A phenylalanine on a helix of the RusA family crossover junction endodeoxyribonuclease from Pricia antarctica presents its ring to the nanobody considered here. Every structure below is computed, and every effect rests on a calculated assessment of the interface rather than on measurement.

Target sequence: MKLTLPLPPSDNERLIVAWRQRRMILSKKYRDYKTTATSIILEQNPALFTQPLFAPTFENQLPIYIIFYLKDKRRDASDMLKCLLDVMKTLIYTDDKWVVPIFVAPYRIDKENPRVEVEISGGKDYI

Starting nanobody: QVQLQESGGGLVQPGGSLRLSCAASGTTISGVALGWYRQAPGKERELVASIIGKDKTNYAESVEGRFTISRDNVKNTLYLQMNSLKPEDTAMYYCRDVETDSWGQGTQVTVSS

A model of the two together, with the target as the first chain:
């Protein structure tokens, strides 16, 4: 399967600073991303309404091929991986323990269309 | 936390109609992806109808043209309008918020001649 998703928030963007209170709070950006990504995945793959497609094991690990298209050079793209994998957990695959993220290209810049492209070519261990 | 509760099930004659409701509590129906599922005795649970966002609907082939899924964001409620009911539609019906993997308790629909 092939997916095109918006860039996920970084781990540092899960929390925001409340300037007046000088404390960290959960960001709406993180929750909104999960809702948006879930919509996109299900629109392209309606069968996922019934069950995940993959149940990865140590013996049959699930490679996920990833290309990030950044808006600019200011973001730390490495911190986006956790949110990306978490949004697909329980939706596309049952658990992320034996999911293997593979970056198939260097980070790219696409100011006009920042995105992440994902390809999942699983083995025979489909649910 | 989303808590879902189905209602509107019951006994109906073939060719009759029912409207199922799924009320959410705690928060709004937060998920953009909602579904109605059914499970007949001795069968696996199957997707009956789904809605994504405002109006992207999908239906099982067996119910298309007879069932209509809808949502009312003001009432925080998901609906299934079931028309031209057949004995084969007899099942326990469940609503689900796919984002949170939240299920209701189910409501029984029985279509009997």

Numbering is sequential along each chain, not by antibody convention. The phenylalanine, target F49, is initially surrounded by binder A33, Y37, L47, S50, I52 and V98, while binder Y37 and R96 hydrogen-bond to its backbone. Each candidate carries substitutions in the binder and is compared with its parent, the best design so far, called the reference.

Carrying V32→H and K56→D, the binder is predicted to be greatly impaired in binding. In the reference, V32 of CDR1 rests against target T35 and S39, and K56 of CDR2 forms a salt bridge with target E43. The candidate cannot be placed reliably; aspartate may repel E43, but the two effects are inseparable.

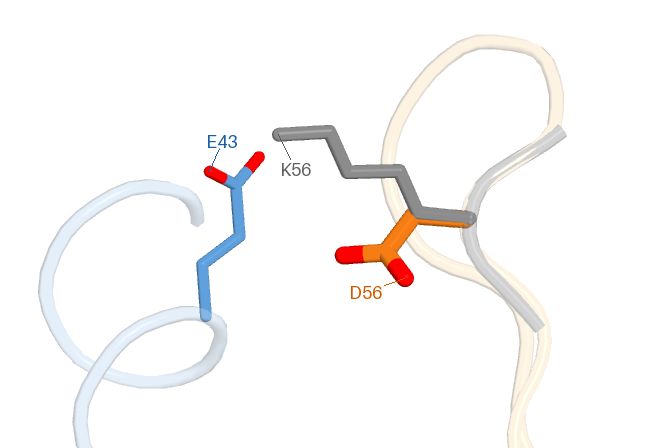
K56→D near target E43, overlaid on the reference pose, with the old side chain gray, the new orange and the target residue blue. The close-ups each come from a single predicted structure, whose polar contacts are dashed; the text follows the consensus of the predictions, so the two can differ.

In comparison to the reference, the binder carrying V32→P and S50→R shows a large loss of predicted affinity. Its position is uncertain. Proline could distort CDR1, and arginine could crowd target F49 where the small serine fits.

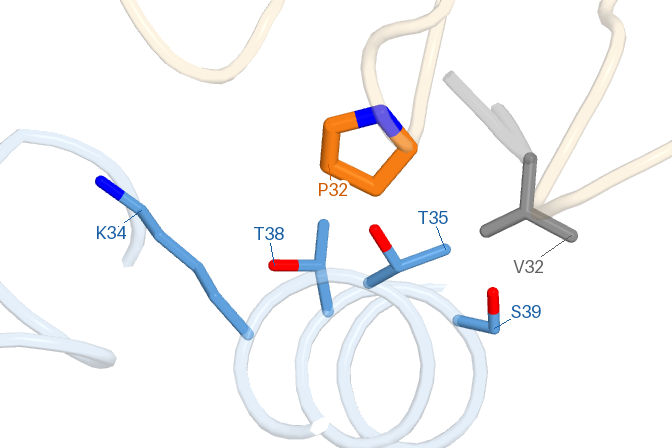
V32→P with target K34, T35, T38 and S39.

If we introduce N58→V, we expect much looser binding. N58 in CDR2 only grazes target P46, and no dependable arrangement emerges for valine, so the contacts do not explain the loss.

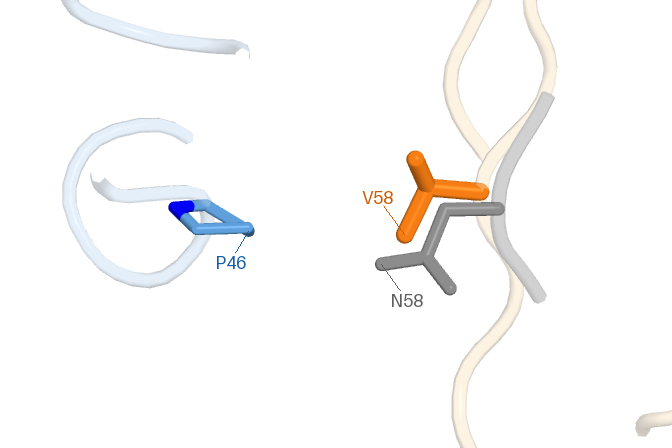
N58→V with target P46.

With V98→W, modelled binding is severely impaired. The CDR3 valine lies against target L42 and F49. The candidate has no settled placement, and an indole may be too bulky for this hydrophobic space.

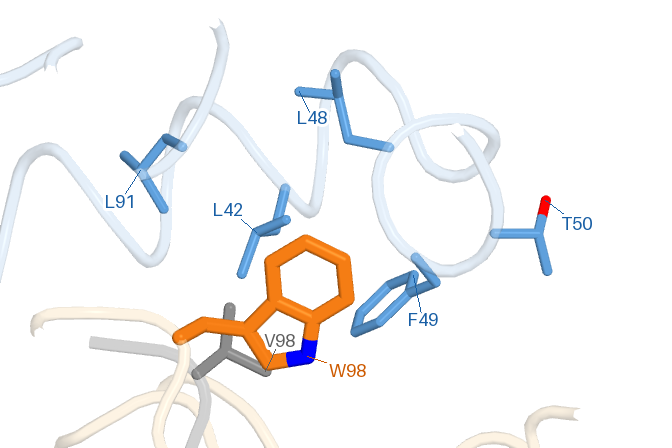
V98→W with target L42, L48, F49, T50 and L91.

The candidate carrying K56→H shows a loss of computed affinity. Its contacts are unresolved, but histidine, shorter and mostly neutral, is probably a poor replacement for lysine in the salt bridge to target E43.

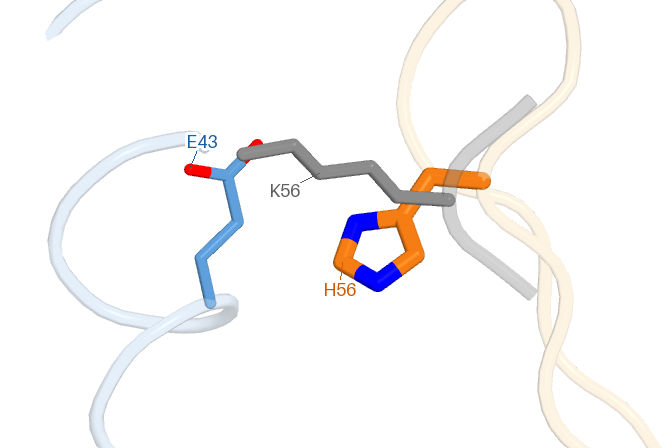
K56→H with target E43.

Introducing V32→F gives looser predicted binding. Valine fits against the small polar side chains of target T35 and S39. A phenyl ring may need more room, although its location is not established.

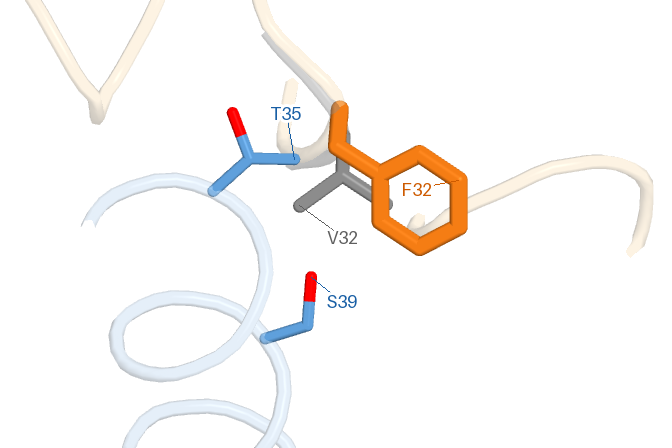
V32→F with target T35 and S39.

Bearing V32→D and R96→E, the binder is expected to be strongly impaired, and its pose is doubtful. Glutamate cannot donate the hydrogen bond that R96 of CDR3 makes to the backbone of target F49, and aspartate may bury a charge beside target T35 and S39.

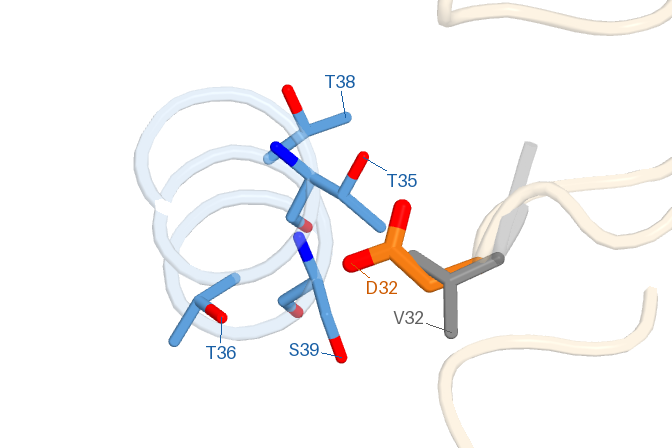
V32→D overlaid on the reference pose, with target T35, T36, T38 and S39.

Against the reference, R96→Y brings a large drop in predicted affinity. No trustworthy complex results. Tyrosine can donate a hydrogen bond, but its rigid ring probably cannot reach the backbone of target F49 as flexible arginine does.

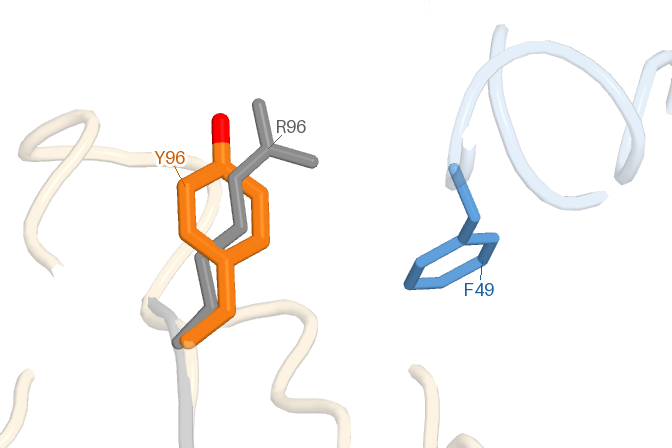
R96→Y overlaid on the reference pose, with target F49.

If we make L34→I, modelled binding becomes much looser. L34 in CDR1 has only marginal contact with target F49, and the candidate's orientation is unclear, leaving the result unexplained.

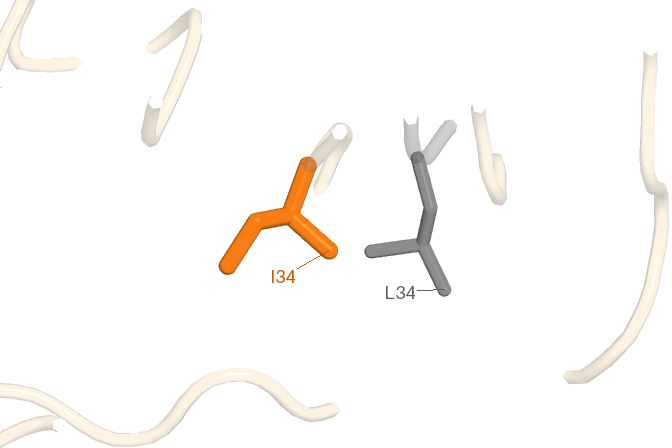
L34→I, with no target residue near enough to draw.

Carrying V32→T and R96→L, the binder is impaired in predicted binding and lacks a reliable placement. Threonine roughly preserves valine's shape, whereas the leucine side chain cannot hydrogen-bond to target F49. Either substitution may contribute.

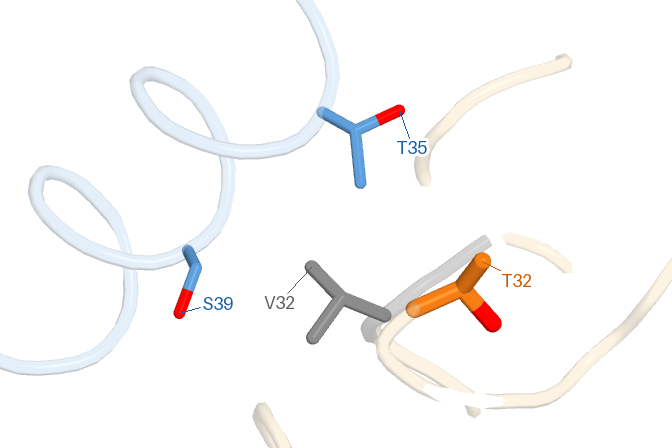
V32→T overlaid on the reference pose, with target T35 and S39.

The binder with V32→Y shows lower computed affinity than the reference. Tyrosine keeps valine's contact with target T35 but loses that with S39. As with phenylalanine, a large ring seems ill suited to this stretch of helix.

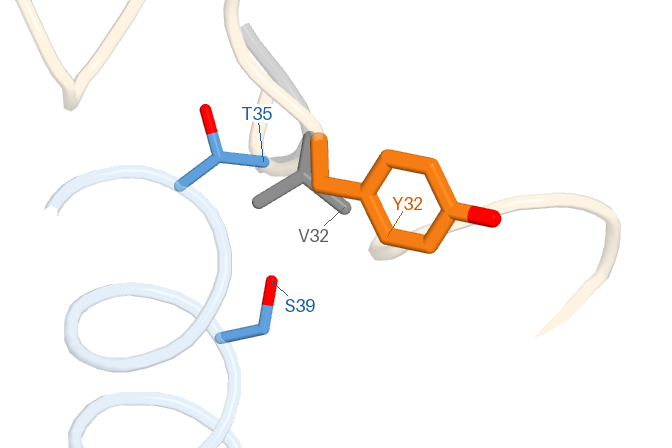
V32→Y with target T35 and S39.

With R96→I introduced, we expect far weaker binding. The new geometry is uncertain, but isoleucine has no side-chain donor, which again suggests that arginine's bond to the target F49 backbone matters.

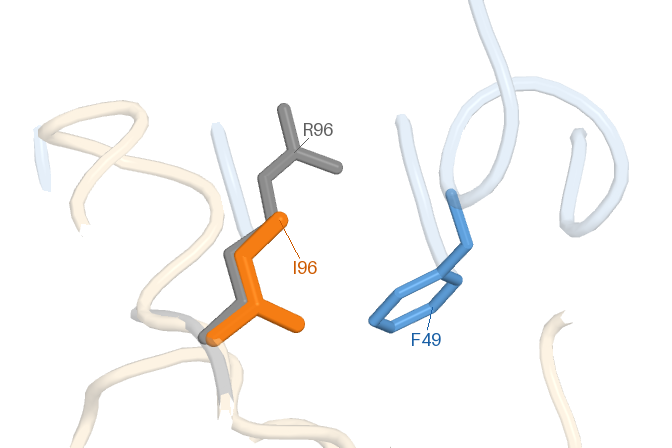
R96→I overlaid on the reference pose, with target F49.

Given A33→Y and E99→R, the binder is greatly impaired in modelled binding, so the starting design remains the reference. There A33 touches target F49, while E99 lies against target K34 and hydrogen-bonds to T35. The candidate cannot be positioned with confidence; tyrosine may overfill its space, and arginine may repel K34.

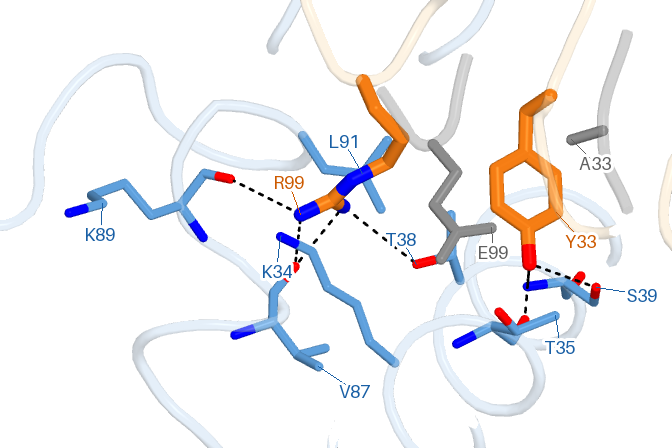
E99→R and A33→Y with target K34, T35, T38, S39, V87, K89 and L91.

In comparison to the reference, the binder carrying I52→Y shows a gain in predicted affinity and becomes the new reference. The CDR2 tyrosine retains isoleucine's contacts with target S39, E43 and F49, but not L42. The binder shifts, withdrawing V32 from target T35 and S39, and A33 from target F49. Binder E99 gains a salt bridge with target K34, packing against T38 and a backbone hydrogen bond to T90. A ring with a polar tip plausibly suits this mixed surface, though the benefit may come partly from the repositioning.

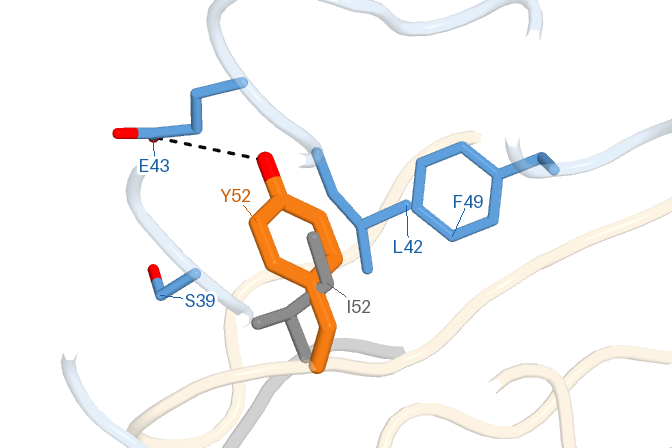
I52→Y with target S39, L42, E43 and F49, the earlier binder overlaid on the new pose.

If we add G53→A and R96→Y, predicted binding is much looser, with no credible pose. G53 sits at the edge of contact with target T35 and S39, where a methyl group might intrude. Losing arginine's bond to target F49 is also suspect, since R96→Y alone is costly in the starting design.

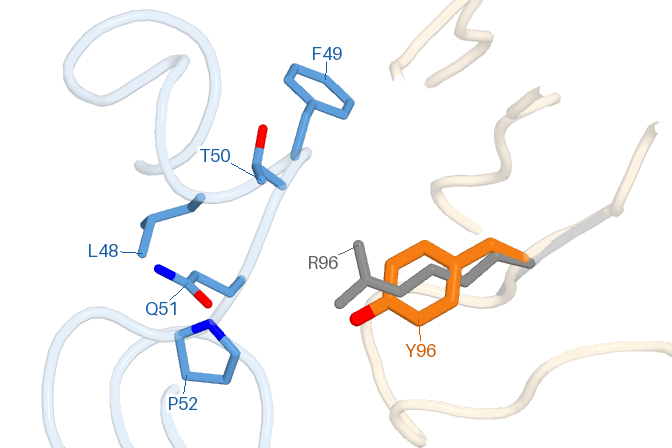
R96→Y overlaid on the reference pose, with target L48, F49, T50, Q51 and P52.

Carrying S50→T and R96→D, the binder is computed to be severely impaired. Its contacts cannot be assigned, but both substitutions could disturb recognition of target F49, threonine by adding bulk beside the ring and aspartate by removing a donor to the backbone.

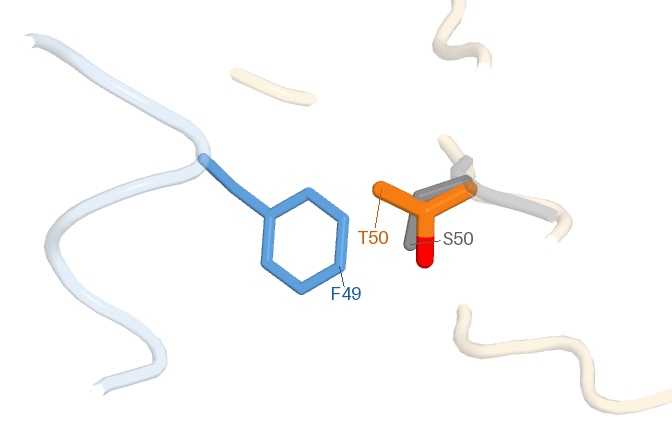
S50→T overlaid on the reference pose, with target F49.

The candidate combining N58→V and V98→L shows higher predicted affinity, and both substitutions pass into the reference. V58 packs against target F49, which asparagine merely brushes, and L98 keeps that ring in contact while reaching target L42. Binder G53 gains a backbone hydrogen bond to target S39. Binder E99 exchanges its salt bridge to target K34 and its bond to T90 for a backbone hydrogen bond to K34 and a hydrogen bond to T35. Fuller hydrophobic enclosure is a likely cause, but neither substitution can be credited alone. Since N58→V by itself harms the starting design, its effect may depend on the shifted pose or be outweighed by leucine.

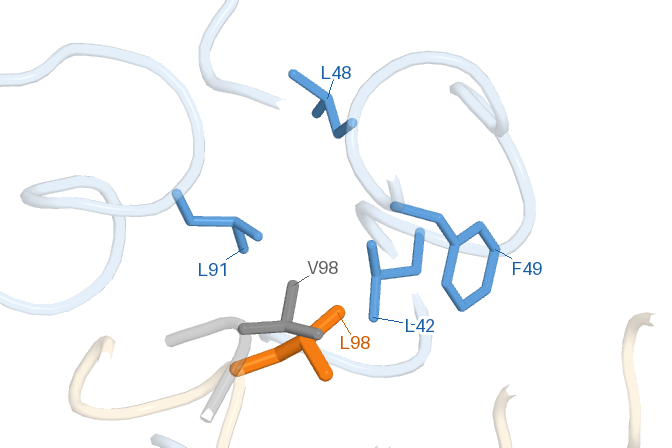
V98→L with target L42, L48, F49 and L91.

On introducing Y52→L and D101→V, we expect much looser binding. Leucine keeps target E43 and F49 but trades S39 for L42, valine touches target T90 as aspartate does, and binder E99 loses its backbone bond to target K34. Both substitutions remove polar groups beside polar target residues, so either may be responsible.

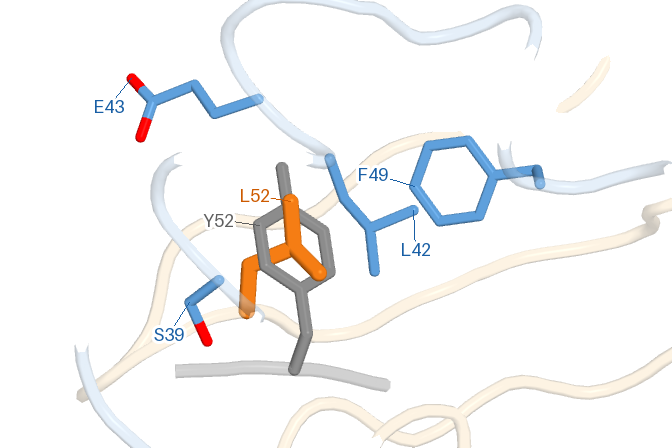
Y52→L with target S39, L42, E43 and F49.

The best design overall thus carries I52→Y, N58→V and V98→L. It is predicted to bind far better than the starting nanobody, although confidence in its interface is moderate.

Final nanobody: QVQLQESGGGLVQPGGSLRLSCAASGTTISGVALGWYRQAPGKERELVASIYGKDKTVYAESVEGRFTISRDNVKNTLYLQMNSLKPEDTAMYYCRDLETDSWGQGTQVTVSS

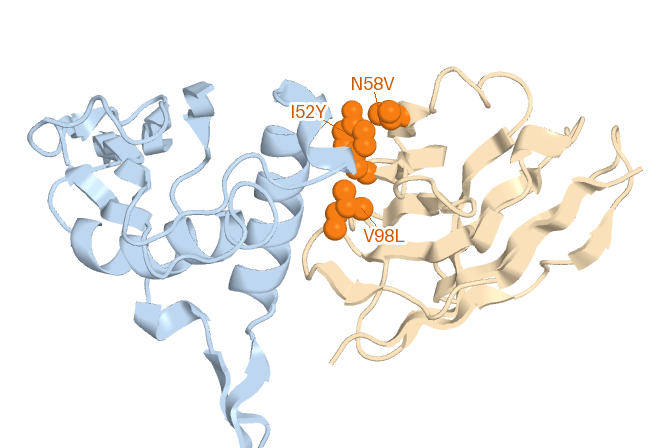
The final complex, with the target pale blue, the binder pale orange and the substituted side chains as orange spheres.

The predictions favor a binder that encloses target F49 with Y37, L47, a small S50, Y52 and aliphatic side chains at 58 and 98, while Y37 and R96 hydrogen-bond to its backbone. Around this core they favor polar complementarity: binder K56 opposite target E43, Y52 and the G53 backbone at target S39, E99 at target K34, T35 and T38, and D101 beside target T90. They disfavor replacing binder R96 or K56 and, at least in the starting pose, tryptophan at 98, isoleucine at 34 or an aromatic ring at 32.